Student: The target is the HTH-type transcriptional regulator NsrR: MRLTRYTDYAMRVLLHLGARPERLCSIGEIARAYGISQNHLMKVVNDLAHAGYIVSVRGRGGGIRLGRPAEQINVGALVRHTEDGFDLVDCGSCIIAPVCGLTGALREALAAFMAVLDGYTLADLLAKRMLLGQLLSAAARTKAKPAKGSSG

The starting nanobody, numbered sequentially along its chain: EVQLQASGGGLVQAGGSLRLSCAASGSTSSISAMAWYRQSPGKERELVAKSYKGYSRYADSVKGRFTISNDAAKNTVDLQMNSLKPEDTAVYYCNALRLVRDGGPEISESVWGQGTQVTVSS

Folding the sequences together gives this model.
Amino acid sequence: MRLTRYTDYAMRVLLHLGARPERLCSIGEIARAYGISQNHLMKVVNDLAHAGYIVSVRGRGGGIRLGRPAEQINVGALVRHTEDGFDLVDCGSCIIAPVCGLTGALREALAAFMAVLDGYTLADLLAKRMLLGQLLSAAARTKAKPAKGSSG
Amino acid sequence: EVQLQASGGGLVQAGGSLRLSCAASGSTSSISAMAWYRQSPGKERELVAKSYKGYSRYADSVKGRFTISNDAAKNTVDLQMNSLKPEDTAVYYCNALRLVRDGGPEISESVWGQGTQVTVSS
Repeated sequence: MRLTRYTDYAMRVLLHLGARPERLCSIGEIARAYGISQNHLMKVVNDLAHAGYIVSVRGRGGGIRLGRPAEQINVGALVRHTEDGFDLVDCGSCIIAPVCGLTGALREALAAFMAVLDGYTLADLLAKRMLLGQLLSAAARTKAKPAKGSSG
Repeated sequence: EVQLQASGGGLVQAGGSLRLSCAASGSTSSISAMAWYRQSPGKERELVAKSYKGYSRYADSVKGRFTISNDAAKNTVDLQMNSLKPEDTAVYYCNALRLVRDGGPEISESVWGQGTQVTVSS
């Protein structure tokens, strides 16, 4: 199972902003830091701002920053938001869903996955910020693995 | 509202064992994870072990020696500490992470129990 690019981008934006919570950052700055398409990043930032994760400040000297303290940003809640914000496959109209044992097993696995993420905050992820930043910088220089940090 | 009641702790010889227990009460359905932290004099509070549905996570310094466990209702979390070393001496704190709704998106809130002293003599 793989999380979407949208979720990956949202997480990277929030980690970047969380490292300097009082400093306004530009979208272009973040796009360059992580090697991300500015068009996709703008859509992600817009969505996060509407959901209250980000505050946008317009005008001269403007930018974006975290909309809540990092210790209040729940990783599970964020992933539920960003995955629901995509056009995912609609399983609600599947006529065999009530009798499909695979669908039940997958729901249980997803629930377990989400339960783990519900135990993390953005602040928990930032506690490893220095190591994560070093790994991401090394990956960007080699251009070897833009979508995944470690192979684990 | 969630309240945490921690128990256990005390003085133990190196190589010995000790069990800490933490019981949560109140609106416990909002708890997404429970954990044990510790703080030694002059150091920052650090994660020892964390328990969430189906998974446990440990600090490297305690892997293989400490075991976190909770009951099926996730209202009580215990920390079994084996093969204790003098460097395990610290005040141990129980923590519960809650998911709460504040009229907008779900947000996290930490609740802390009272500390309990663990002292490991050489």

All structures and binding outcomes here are predictions, with no experimental measurements behind them.

What does L97P do in the nanobody's CDR3?

Tutor: It is predicted to be severely damaging. L97 rests against the target's G119 and T121, and with proline the model cannot place the nanobody reliably. Proline shortens the side chain and constrains the backbone, and either could be responsible. The starting design remains the incumbent.

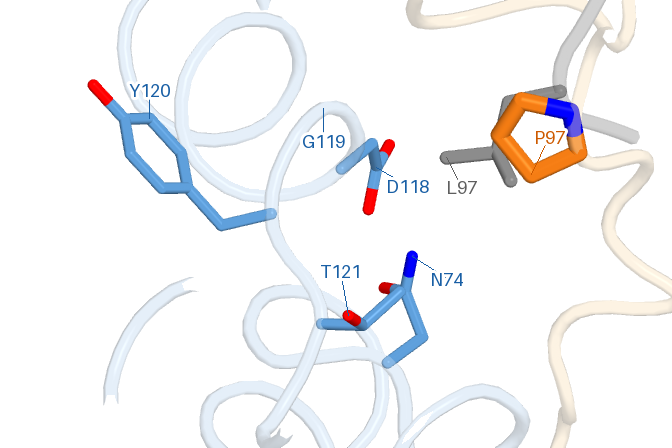
L97P beside target G119 and T121, with the old side chain gray, the new one orange and target residues blue. The close-ups each come from a single predicted structure, whose polar contacts are dashed; the discussion ignores those that don't recur across predictions.

Student: What about K50Y, in CDR2?

Tutor: This mutant is far less likely to bind, by the model. K50 forms a salt bridge with target D124 and hydrogen-bonds to the backbone of target G119. Tyrosine leaves no dependable binding pose, probably because a neutral ring cannot replace lysine's positive tip.

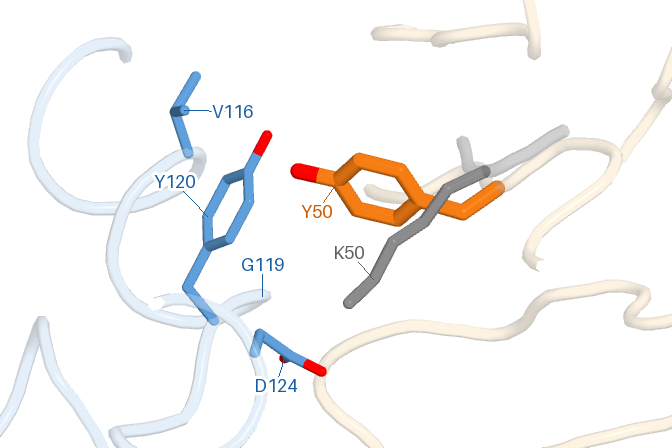
K50Y with target G119 and D124.

Student: And Y55V, in the same loop?

Tutor: It is predicted to be tolerated, with no clear gain, so the incumbent stays. Valine contacts target V116 as tyrosine does, although the nanobody's Y52 loses its hydrogen bond to target Y120. A small hydrophobic side chain seems adequate here.

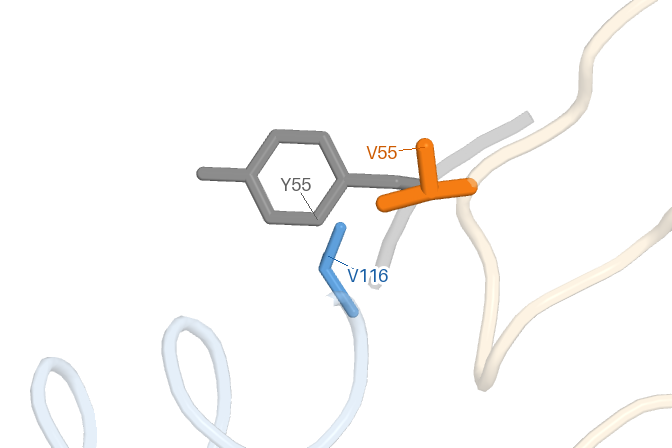
Y55V with target V116.

Student: How does Y55W compare?

Tutor: It outperforms in silico and becomes the incumbent. Tryptophan keeps the contact with target V116 and also reaches G119, while the nanobody's Y52 loses its hold on target V116 and Y120. The broader ring may cover this patch better, though the contacts alone don't show why the trade pays.

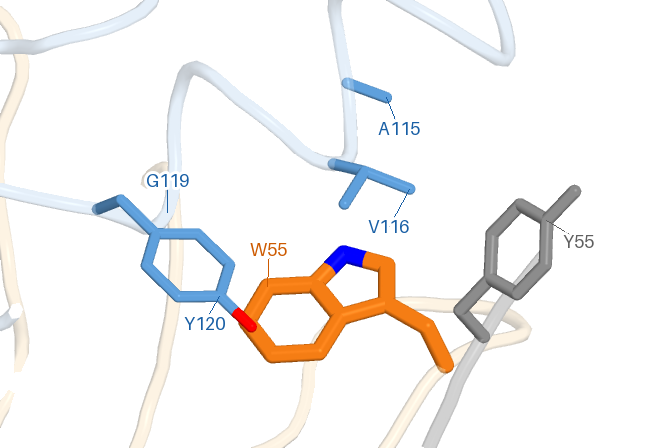
Y55W with target V116, G119 and Y120.

Student: What happens with S32Y, in CDR1?

Tutor: It is expected to reduce affinity sharply and is discarded. S32 sits against target D118 and hydrogen-bonds to its backbone. With tyrosine, no trustworthy pose emerges, suggesting that a large ring is hard to accommodate here.

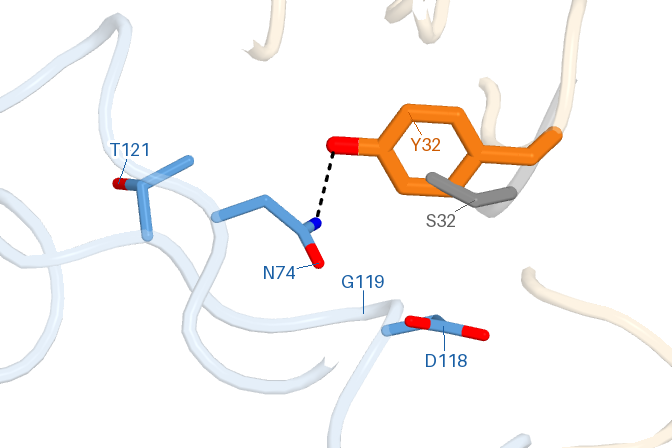
S32Y with target N74 and D118.

Student: And L99V, in CDR3?

Tutor: It is predicted to impair binding greatly. Leucine spans target N74 and D118, whereas the shorter valine reaches only N74. The nanobody's S108 gains contact with target N74, but its W55 loses target G119. Leucine's reach appears to matter, so it stays.

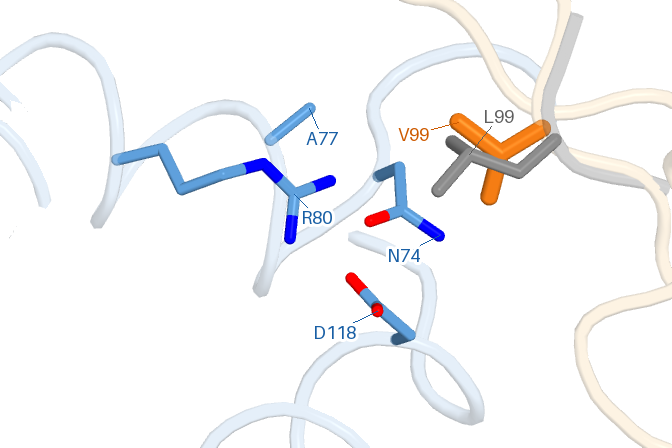
L99V with target N74 and D118.

Student: What does I107E do, further along that loop?

Tutor: It underperforms in silico, so isoleucine is kept. I107 lies against target R68. Glutamate might seem a natural partner for arginine, but it only grazes target R68 and Q72, forming no salt bridge. The nanobody's R57 also ends up near the like charge of target K128. Nonpolar packing seems more useful here than an unpaired charge.

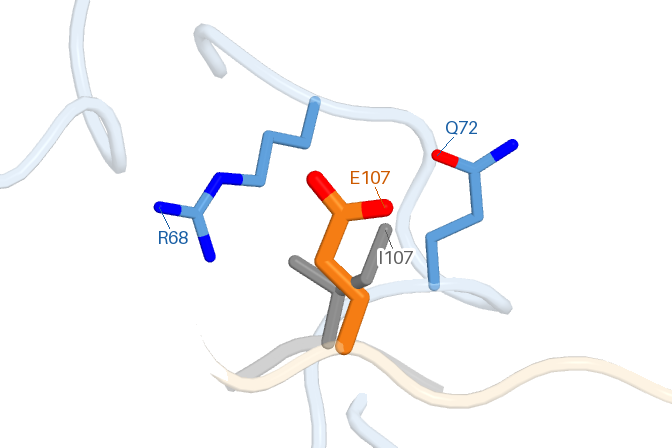
I107E with target R68 and Q72.

Student: What about K53G, in CDR2?

Tutor: This change is predicted to be advantageous, giving a new incumbent that also carries W55. By this stage K53 has no consistent target contact, and glycine merely brushes target A115 and V116. The nanobody's Y52, however, regains its packing on target V116 and Y120 and its hydrogen bond to Y120, while W55 lets go of target G119. Glycine may give the loop freedom to settle.

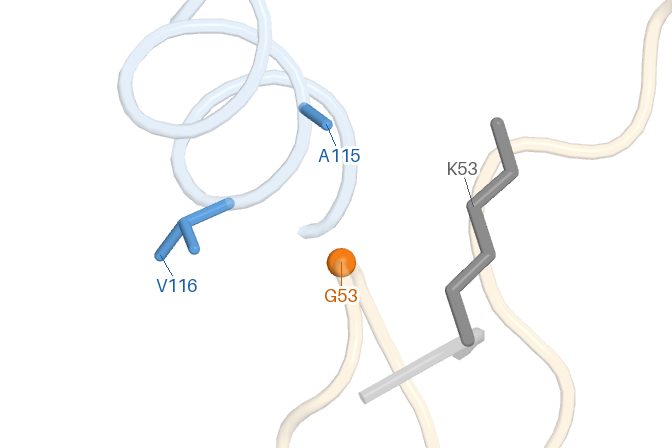
K53G with target A115 and V116, the old binder laid onto the new pose.

Student: And Y52W, next door?

Tutor: It is less likely to bind, by the model, so tyrosine stays. Tryptophan still contacts target V116 and Y120 and adds G119, but it swaps the hydrogen bond to Y120 for one to the V116 backbone. Tyrosine's shape and hydroxyl may suit this spot better than extra surface does.

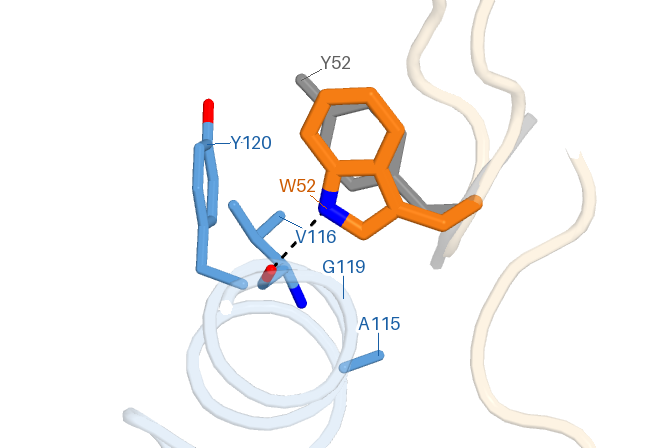
Y52W with target V116, G119 and Y120.

Student: How does P105R fare, in CDR3?

Tutor: It is expected to leave affinity about the same and is not adopted. In the incumbent, P105 only skims target A51 and R68. Arginine lies against target A51 and G52 and hydrogen-bonds to the A51 backbone, and the nanobody's D102 gains a salt bridge with target R68. But the new arginine also sits near R68, and repulsion may cancel those gains.

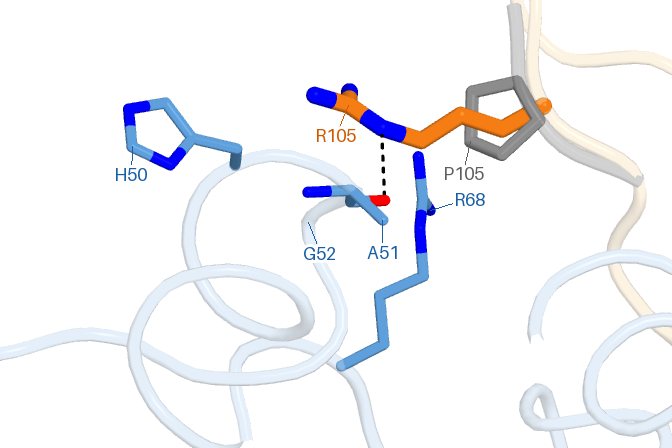
P105R with target A51, G52 and R68.

Student: And P105M?

Tutor: It is predicted to improve binding and joins G53 and W55 in the incumbent. Where proline makes only glancing contact, methionine nestles against target G52, Y53 and R68. The nanobody's D102 now packs and forms a salt bridge with target R68, and its I107 reaches target Q72. Methionine plausibly fills the space without arginine's repulsion.

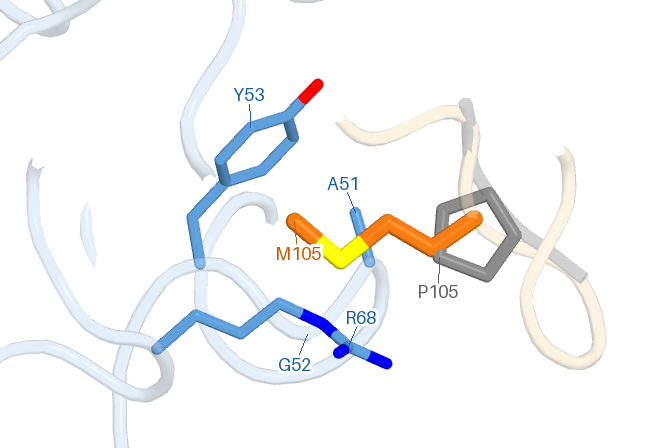
P105M with target G52, Y53 and R68.

Student: What does S32Y do on this incumbent?

Tutor: It underperforms badly in silico and is again discarded. This time there is a pose: tyrosine keeps serine's contacts with target D118 and adds a hydrogen bond to target N74. The nanobody's Y52 and R57 gain contacts around target G119 and Y120, but Y52 loses its hydrogen bond to Y120, and L97 loses target G119 and T121. The ring seems to fit only by shifting the wider interface.

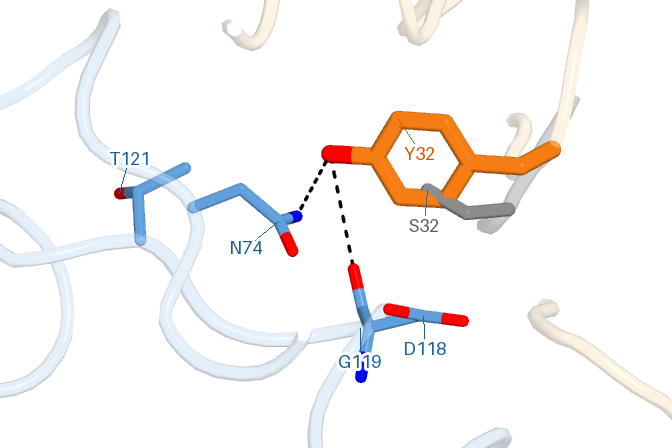
S32Y with target N74, D118, G119 and T121.

Student: What about its neighbor, with A33T?

Tutor: It is predicted to be damaging, so alanine remains. A33 is scarcely in contact with target G119, and threonine sits snugly against it. The contacts don't explain the decline, though a branched side chain may crowd this spot.

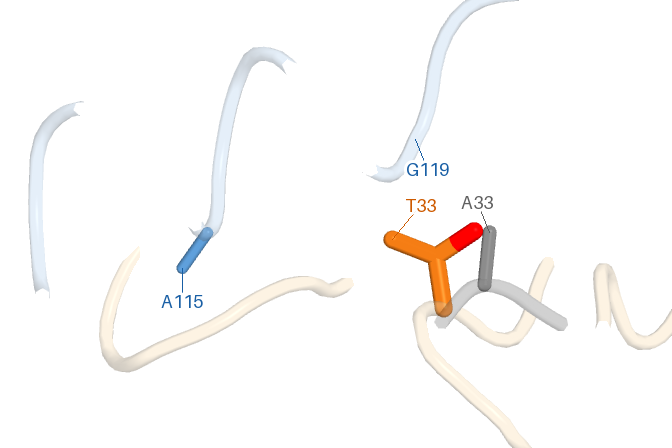
A33T with target A115 and G119.

Student: And G53P, in CDR2?

Tutor: It is expected to reduce affinity, and glycine is kept. Proline turns a faint touch on target A115 and V116 into packing on A115, and the nanobody's Y52 gains target G119. Since glycine also outperforms lysine in silico, backbone freedom may matter more here than side-chain contact.

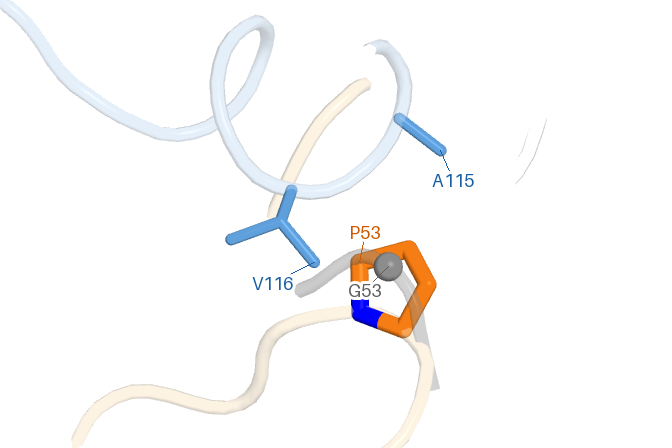
G53P with target A115 and V116.

Student: What does D102Q do, in CDR3?

Tutor: It is predicted to be tolerated, but it doesn't displace the incumbent. Aspartate's packing and salt bridge with target R68 give way to a hydrogen bond from glutamine. A neutral polar partner apparently serves about as well.

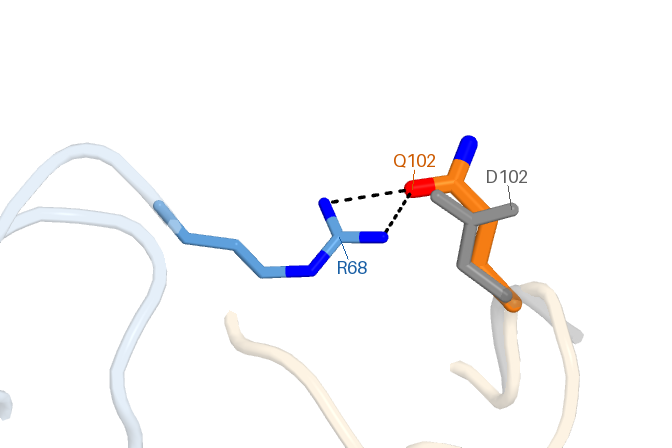
D102Q with target R68.

Student: Which design is best overall?

Tutor: The one carrying K53G, Y55W and P105M. It has a confidently modelled interface and far outperforms the start in silico: EVQLQASGGGLVQAGGSLRLSCAASGSTSSISAMAWYRQSPGKERELVAKSYGGWSRYADSVKGRFTISNDAAKNTVDLQMNSLKPEDTAVYYCNALRLVRDGGMEISESVWGQGTQVTVSS

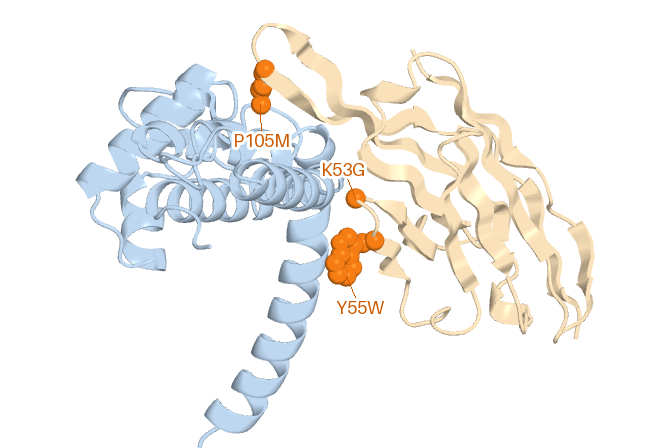
The final complex, with the target pale blue, the binder pale orange and side chains that differ from the start as orange spheres.

Student: What does this target want from a binder?

Tutor: Along the target's stretch from V116 to D124, the predictions favor the nanobody's positive K50 beside target D124, small side chains at nanobody positions 32 and 33, and leucines at 97 and 99. In CDR2 they favor a hydrogen-bonding tyrosine at 52, a flexible glycine at 53 and tryptophan at 55.

Around target R68, they favor uncharged, hydrophobic M105 and I107 on the nanobody, with aspartate or glutamine at 102. The nanobody's R57, E106 and S108 also make polar contacts, with target Y120, R80 and Q72 respectively, but no mutant tests their importance.

The predictions argue against a ring at nanobody position 32 or 50, extra bulk at 33 or 52, proline at 53 or 97, a shorter side chain at 99 and glutamate at 107.